Biochemist: How does a binder hold on to a site that mixes hydrophobic helical surface, acidic side chains and a loop with polar backbone groups to satisfy? The target is a DUF7344 domain-containing protein from Halohasta, and the binder is a nanobody.

The target sequence is: MSNSHPPTQTDASTLLTDTIRRRICSILTDPDPPVSERDLAGELAARCLDTPANEITPDQRQQQLIQLHHHQLPKLADYGLVTYDQSMRTVSITDAGREALAAVSDGQQNPRAAVTVTN

The starting nanobody is: QVQLVESGGGLVQPGGSLRLSCAASGIIFSLYSAGWYRQAPGKQRELVARSYNEVLTLYADSVKGRFTISRDNDKSTVYLQMNSLKPEDTAVYYCNIRPDGTSRSSRFESWGQGTQVTVSS

Here is the predicted structure of the unmutated complex.
Amino acid sequence: MSNSHPPTQTDASTLLTDTIRRRICSILTDPDPPVSERDLAGELAARCLDTPANEITPDQRQQQLIQLHHHQLPKLADYGLVTYDQSMRTVSITDAGREALAAVSDGQQNPRAAVTVTN
Amino acid sequence: QVQLVESGGGLVQPGGSLRLSCAASGIIFSLYSAGWYRQAPGKQRELVARSYNEVLTLYADSVKGRFTISRDNDKSTVYLQMNSLKPEDTAVYYCNIRPDGTSRSSRFESWGQGTQVTVSS
Repeated sequence: MSNSHPPTQTDASTLLTDTIRRRICSILTDPDPPVSERDLAGELAARCLDTPANEITPDQRQQQLIQLHHHQLPKLADYGLVTYDQSMRTVSITDAGREALAAVSDGQQNPRAAVTVTN
Repeated sequence: QVQLVESGGGLVQPGGSLRLSCAASGIIFSLYSAGWYRQAPGKQRELVARSYNEVLTLYADSVKGRFTISRDNDKSTVYLQMNSLKPEDTAVYYCNIRPDGTSRSSRFESWGQGTQVTVSS
């Protein structure tokens, strides 16, 4: 029997300790969904390089797009932090993604308070 | 109509354990995200733990390592195993379910009536 599946359960906040995944989710919270993966790649490149978006080269955007398309977006979608439509090349953050991002951000800024999910 | 039946609360001494259960009916449970929240007197309701699907959970920092959420889609039930209980865990615990997804405008959300957990020496 091969063990090709992820562990039984994964804490969403653990997935977002990775800086790139956290940046992806952060970018996706502001614009109206769905967001094109090409736009996401440009914005991610800008944040990773600390560079204005209008100074991002096509090669820099393409490097991020490849990693998003083949690695990061499929992984985030497999866990349910985003929905990724590979035919339309679009992505939307889920409730899980928004809440996991809030939990990581709130814990850094307010260690005494737990995240409330009630609106 | 969705019905939620909560059980497992009670009085326990510090260091003790409790297991909460929330059985849902009237839905296809595997299409729902389910979680536990708590509210102590004078405080706002806060997340304790949520199971989004069979692989993804989220815990409040205050309960990590002590509490474990689990789900059984075949029994339409979500569980909260609470170990190493402390007086500050005293609260009414509420089960919550909602559809798994990205939009709140079309979503159905349901709360249990709550079960008291009291941790005192």

Structural biologist: It needs a suitable partner for each group it takes out of water. The structures and binding changes I describe are all computed, not measured. Numbering runs sequentially along each chain, without an antibody scheme. Each mutant is compared with its parent, the best design so far.

Biochemist: With valine 55 to lysine, in CDR2, does the binder become less sticky?

Structural biologist: No, it is predicted to become stickier. Val55 rests against target Tyr79 and forms a backbone hydrogen bond with target Thr10. Lys55 keeps that bond and adds a salt bridge to target Asp78, the likely source of the gain. This mutant becomes the parent.

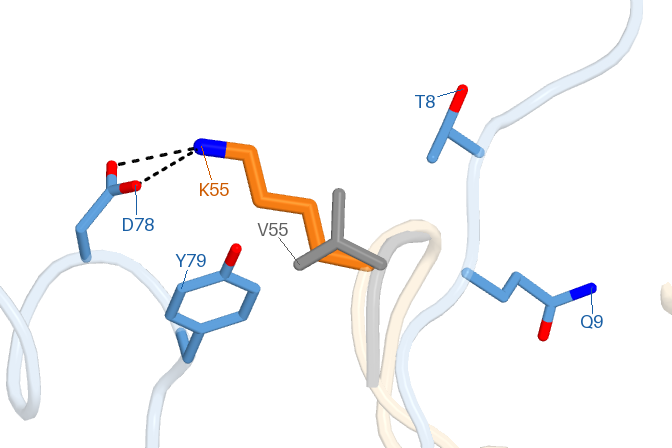
Valine 55 to lysine near target Gln9, Asp78 and Tyr79, with the old side chain gray, the new one orange and target residues blue. Throughout, dashed lines are the polar contacts of just the one model drawn; only those that persist from model to model count as bonds in the text.

Biochemist: Does the leucine 56 to valine mutant lose affinity?

Structural biologist: Yes, predicted affinity falls sharply. Leu56 nestles against target Ala12, Tyr79 and Leu81, whereas the mutant has no reliable docking arrangement. Valine is hydrophobic too, but probably too short to fill that space. Leucine stays.

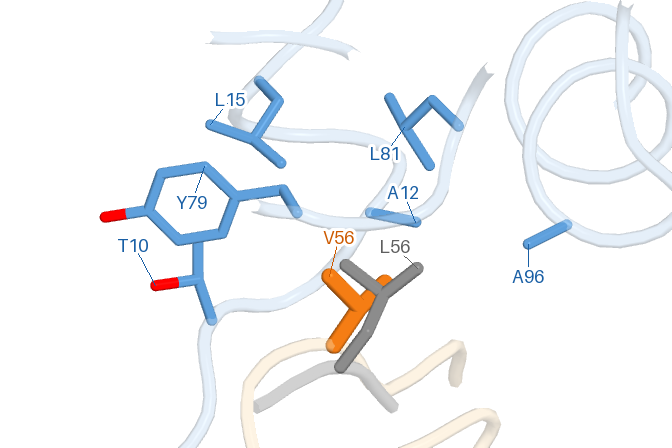
Leucine 56 to valine, with target Ala12, Tyr79 and Leu81.

Biochemist: How does threonine 102 to serine, in CDR3, rank against the parent?

Structural biologist: About level in predicted binding. Both residues lie against target Thr94. A backbone hydrogen bond to target Arg98 disappears, but so does a close approach between that arginine and binder Arg104, so the effects may offset each other. The parent keeps threonine.

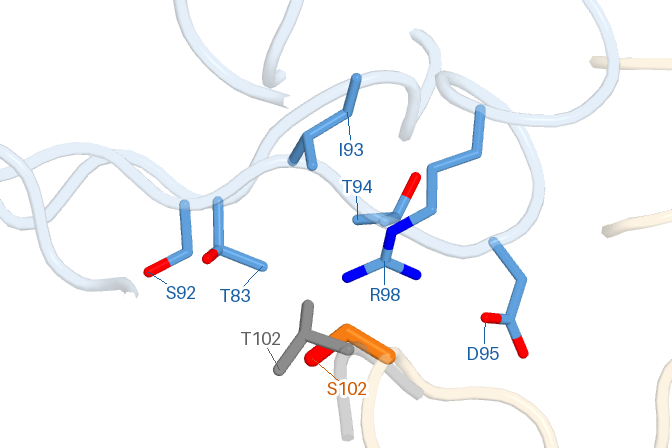
Threonine 102 to serine, with target Thr94, Asp95 and Arg98.

Biochemist: With tyrosine 59 to histidine, in CDR2, is binding tightened or loosened?

Structural biologist: Tightened, by the look of the prediction. Tyr59 only grazes target Asp11, while His59 hydrogen-bonds to it through both backbone and side chain. The smaller, polar ring seems a better partner for this acidic loop residue. His59 joins Lys55 in the parent.

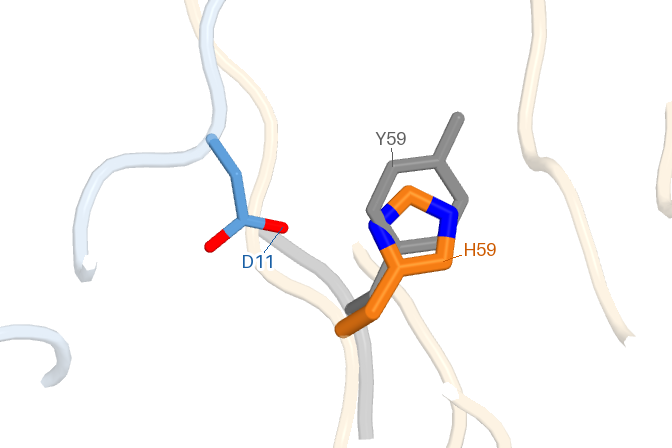
Tyrosine 59 to histidine, beside target Asp11.

Biochemist: Does leucine 56 to serine push affinity up or down?

Structural biologist: Far down, as modelled, and the swap is dropped. No dependable complex emerges. A small hydroxyl-bearing side chain presumably cannot replace leucine's hydrophobic contact with target Ala12, Tyr79 and Leu81.

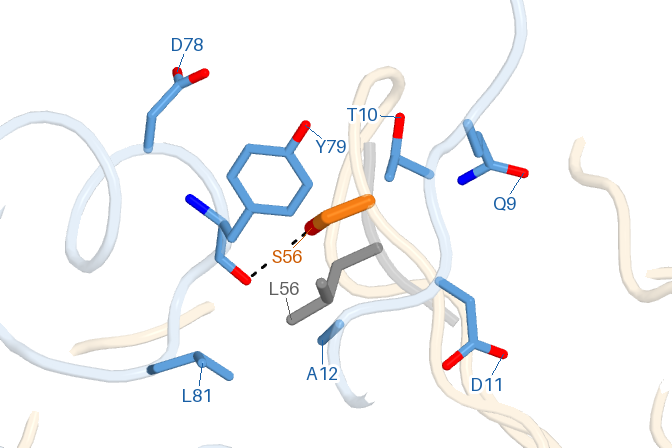
Leucine 56 to serine, near target Ala12, Tyr79 and Leu81.

Biochemist: Is arginine 104 to asparagine, in CDR3, favourable or unfavourable?

Structural biologist: Neither; it looks neutral in the prediction. Binder Arg104 sits near the like charge of target Arg98, while Asn104 just brushes target Asp95. Removing that apparent repulsion brings no clear benefit, so arginine remains.

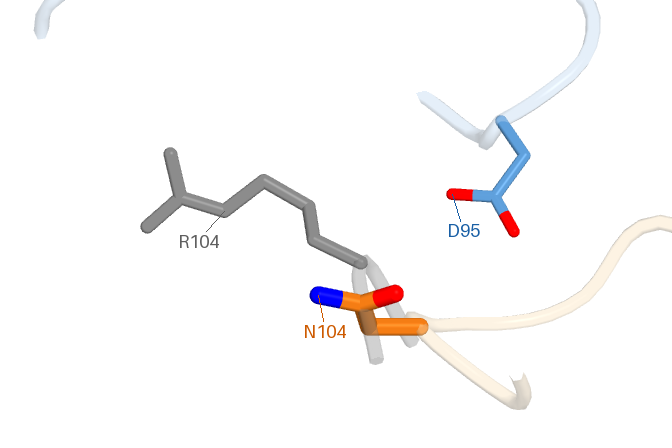
Arginine 104 to asparagine near target Asp95, with the old binder laid onto the new pose.

Biochemist: Does lysine 55 to phenylalanine make the binder less sticky?

Structural biologist: Yes, less sticky in the model. Phe55 keeps the backbone bond to target Thr10 and touches target Pro6 and Tyr79, but gives up the salt bridge to Asp78. Elsewhere, binder Asn53 loses a backbone bond to target Gln9, while binder Thr102 gains one to target Arg98. The ring apparently cannot make up for the charge, and lysine stays.

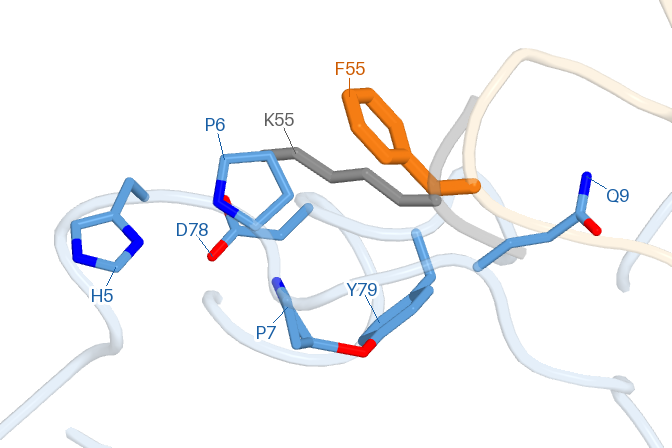
Lysine 55 to phenylalanine, with target Pro6, Asp78 and Tyr79.

Biochemist: Does leucine 56 to glycine cost affinity?

Structural biologist: Yes, the predicted loss is large, and the binder cannot be placed with confidence. Glycine offers no side chain to target Ala12, Tyr79 and Leu81, and may also loosen the CDR2 backbone. The parent is unchanged.

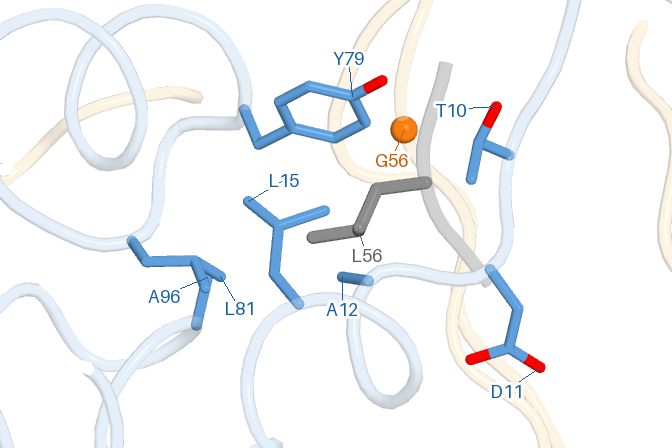
Leucine 56 to glycine, with target Ala12, Leu15, Tyr79 and Leu81.

Biochemist: Where does arginine 50 to lysine, in CDR2, rank?

Structural biologist: Below the parent in predicted binding, so arginine is retained. Arg50 scarcely meets target Glu99, whereas Lys50 forms a salt bridge with it. That would normally help, so the contacts don't explain this result.

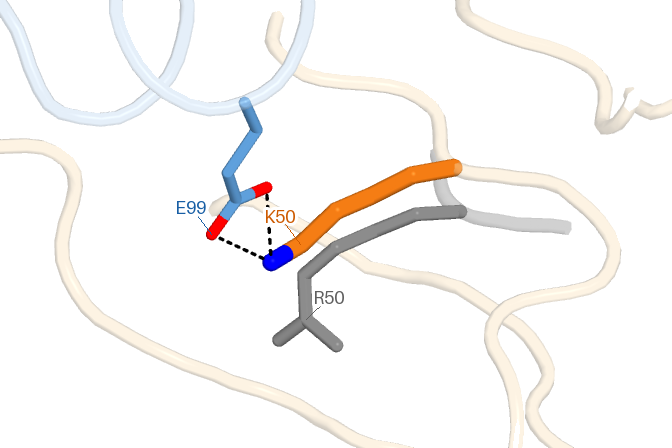
Arginine 50 to lysine, beside target Glu99.

Biochemist: Does lysine 55 to leucine tighten or loosen binding?

Structural biologist: It loosens it, according to the prediction. Leu55 preserves the backbone bond to target Thr10 and the contact with target Tyr79, but no longer engages Asp78. That again suggests the charge pair matters, and Lys55 stays.

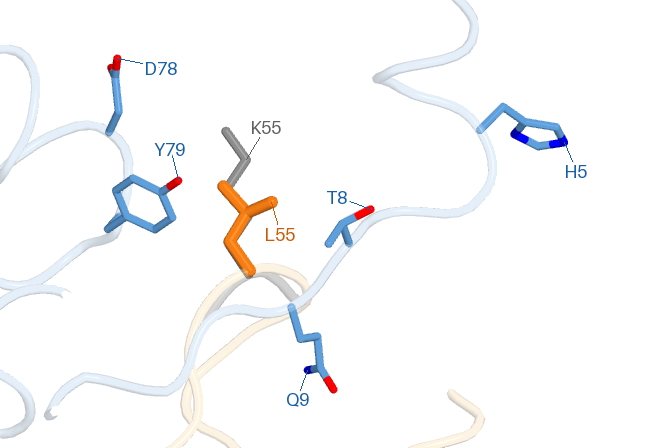
Lysine 55 to leucine, with target Gln9, Asp78 and Tyr79.

Biochemist: Which way does threonine 57 to tryptophan, in CDR2, move affinity?

Structural biologist: Down, as computed. Both residues pair their backbone with target Thr10 and Ala12, and tryptophan extends the packing from target Gln9 to Thr10 and Asp11. Its neighbours suffer, though: binder Asn53 and His59 lose backbone bonds to target Gln9 and Asp11 respectively, and binder Lys55 comes off target Tyr79. The bulky ring may disturb the fit, and it is not kept.

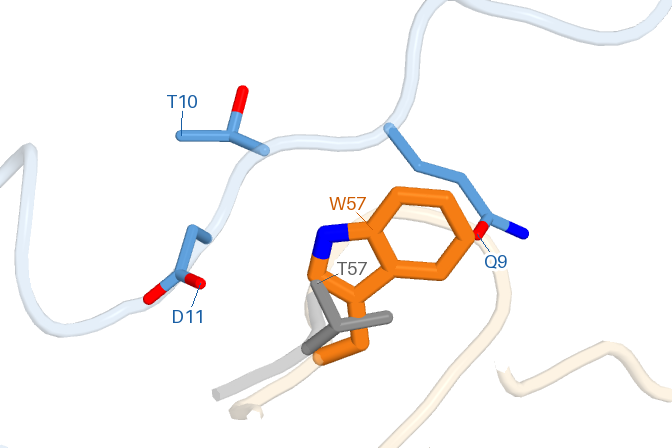
Threonine 57 to tryptophan, along target Gln9, Thr10 and Asp11.

Biochemist: Is leucine 56 to aspartate favourable or unfavourable for binding?

Structural biologist: Strongly unfavourable in the prediction. The binder adopts a different pose, with Asp56 forming a salt bridge to target Lys75 in place of leucine's contacts with target Ala12, Tyr79 and Leu81. Burying a carboxylate in that hydrophobic patch is probably too costly. Leucine remains.

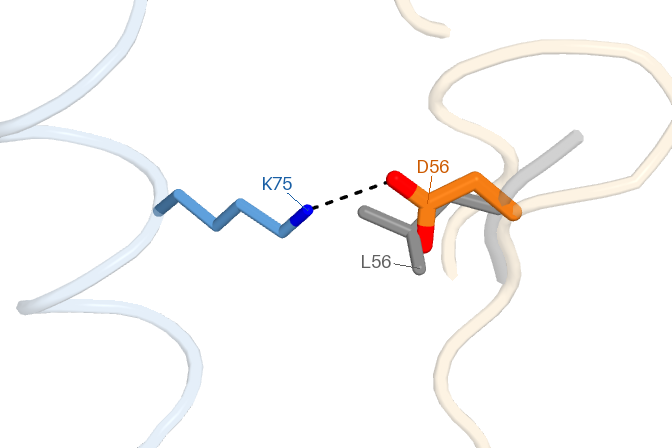
Leucine 56 to aspartate near target Lys75, with the old binder laid onto the new pose.

Biochemist: With glycine 101 to asparagine, in CDR3, is the binder less sticky?

Structural biologist: No, it is predicted to be about equally sticky. Gly101 makes a backbone-to-backbone hydrogen bond with target Asp95, while Asn101 has no persistent contact with the target. That bond seems dispensable, though the parent keeps glycine.

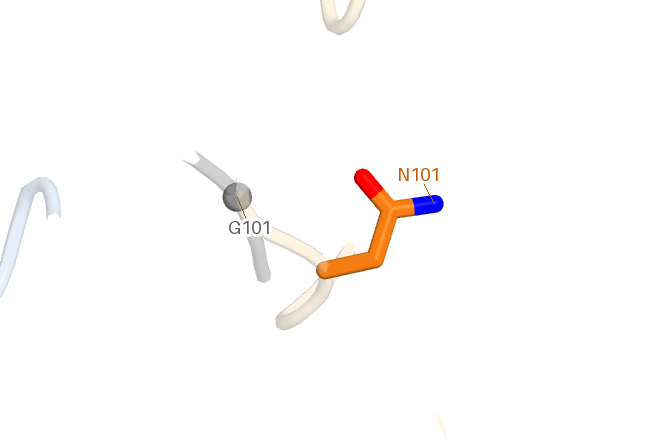
Glycine 101 to asparagine, with no target residue close enough to be drawn.

Biochemist: Does tyrosine 52 to isoleucine, in CDR2, lose affinity?

Structural biologist: Yes, a great deal in the model. Tyr52 lies against target Ala96 and Glu99 and hydrogen-bonds to the glutamate, while the mutant yields no trustworthy pose. Isoleucine lacks both ring and hydroxyl, so either loss could be responsible. Tyrosine stays.

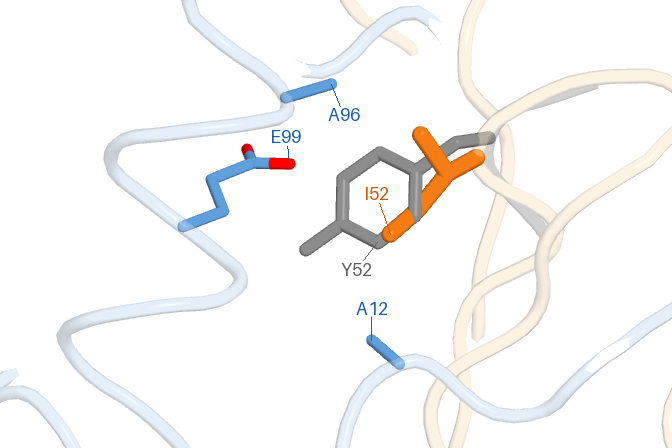
Tyrosine 52 to isoleucine, with target Ala12, Ala96 and Glu99.

Biochemist: How should threonine 57 to asparagine rank against the parent?

Structural biologist: Roughly level, as predicted. Asn57 keeps the packing against target Gln9 and the backbone pairing with Thr10 and Ala12, adding hydrogen bonds to target Gln9 and the Asp11 backbone. These may merely replace bonds to water. Threonine is retained.

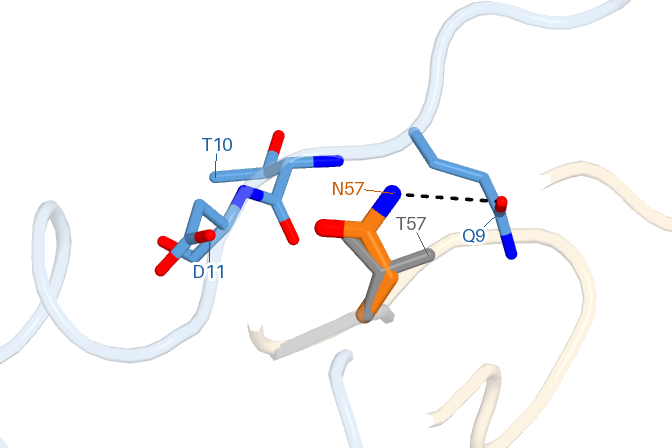
Threonine 57 to asparagine, along target Gln9, Thr10 and Asp11.

Biochemist: With leucine 56 to arginine, is binding tighter or looser?

Structural biologist: Much looser, by the prediction, with no convincing bound arrangement. Arginine is long and charged, probably a poor match for the space leucine occupies among target Ala12, Tyr79 and Leu81. The swap is discarded.

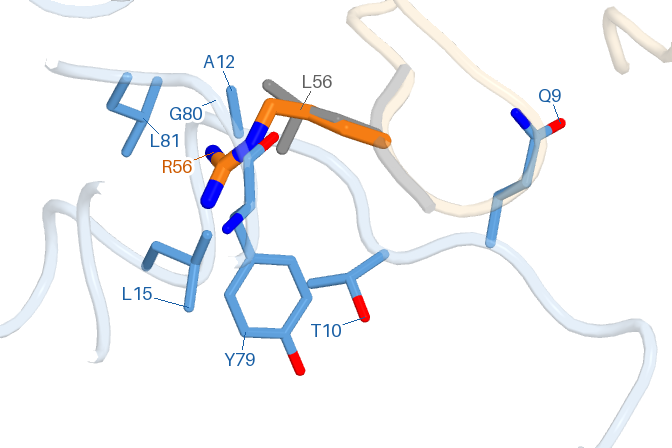
Leucine 56 to arginine near target Ala12, Tyr79 and Leu81, with the mutant laid onto the parent's pose.

Biochemist: Does lysine 55 to glycine send affinity up or down?

Structural biologist: Steeply down in the model, and the pose becomes uncertain. Glycine can supply neither the salt bridge to target Asp78 nor the packing against Tyr79, and its flexibility may weaken the backbone pairing with target Thr10. That could explain why it fares worse than leucine or phenylalanine. Lysine stays.

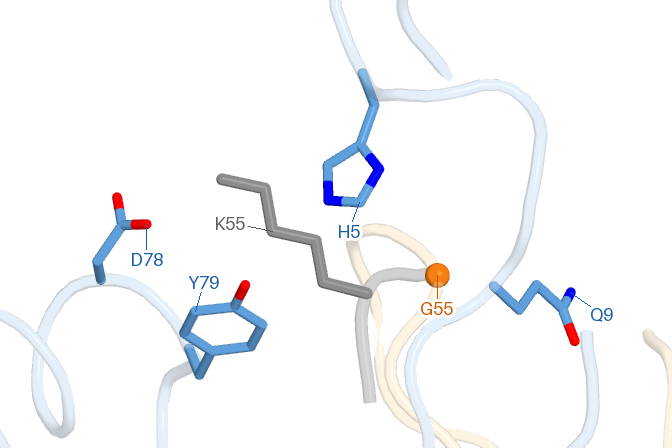
Lysine 55 to glycine, near target Gln9, Asp78 and Tyr79.

Biochemist: Would you call serine 103 to tyrosine, in CDR3, favourable or unfavourable?

Structural biologist: Neither; predicted binding is about the same. Ser103 hardly reaches target Asp95, while Tyr103 leans on target Pro33 and Arg98. The added contact brings no evident gain, so serine remains.

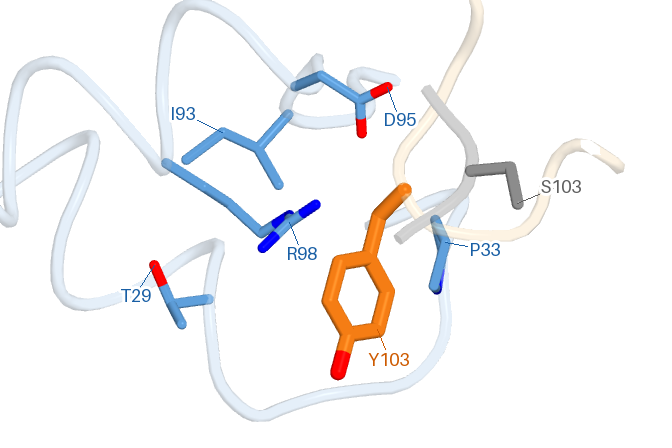
Serine 103 to tyrosine, with target Pro33, Asp95 and Arg98.

Biochemist: Does proline 99 to glutamate, in CDR3, leave the binder less sticky?

Structural biologist: No, it is expected to be stickier, and the swap is kept. Neither residue makes lasting contact with the target. However, binder Gly101 gains a backbone hydrogen bond to target Asp95, and binder Asp100 settles against that same aspartate despite their like charges. Replacing proline may let the loop rearrange, but these mixed contacts don't fully explain the gain.

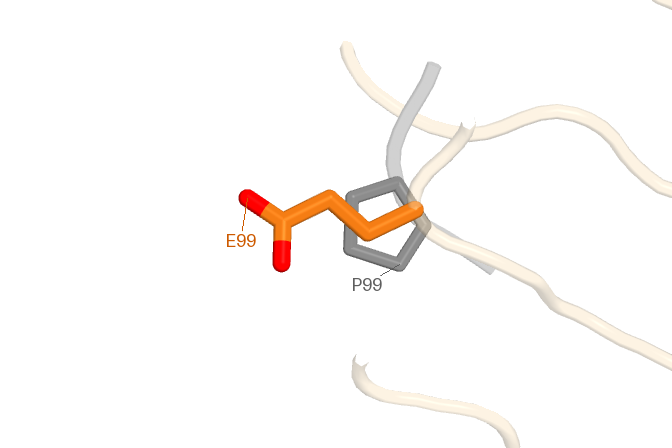
Binder proline 99 to glutamate, with no target residue close enough to be drawn.

Biochemist: Which design is best overall?

Structural biologist: The one combining valine 55 to lysine, tyrosine 59 to histidine and proline 99 to glutamate. Its predicted binding is far better than the starting nanobody's, and its interface is modelled with confidence.

Its sequence is: QVQLVESGGGLVQPGGSLRLSCAASGIIFSLYSAGWYRQAPGKQRELVARSYNEKLTLHADSVKGRFTISRDNDKSTVYLQMNSLKPEDTAVYYCNIREDGTSRSSRFESWGQGTQVTVSS

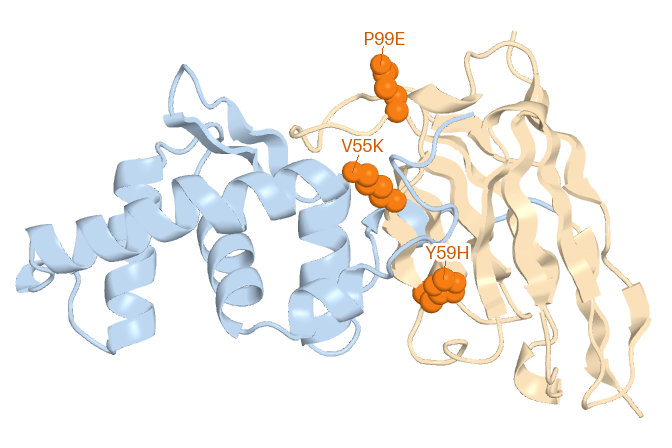
The whole final complex, with the target pale blue, the binder pale orange and the side chains that differ from the start as orange spheres.

Biochemist: So what does this target want from a binder?

Structural biologist: The predictions favour an interface anchored by CDR2. Binder Leu56 covers target Ala12, Tyr79 and Leu81, and every replacement tried, even valine, fares far worse. Binder Tyr52 offers a ring and a hydrogen bond to the target helix bearing Ala96 and Glu99. Binder positions 55 and 57 pair their backbones with target Thr10 and Ala12. Position 55 does best with a long, positive side chain reaching target Asp78, and 57 with a compact polar one, threonine or asparagine. At 59, histidine supplies hydrogen bonds to target Asp11.

CDR3 appears more tolerant, with the swaps at 101 through 104 making little difference, although glutamate is favoured over proline at 99. Binder Arg98 and Arg107 form salt bridges with target Glu99 and Asp95 respectively, but no mutant tests their worth.

The predictions argue against shrinking or charging binder position 56, trading Tyr52 for isoleucine, removing the charge at 55, crowding 57 with tryptophan or replacing Arg50 with lysine. They favour preserving the hydrophobic anchor and backbone pairing, with well-placed polar partners for the target's acidic residues on either side.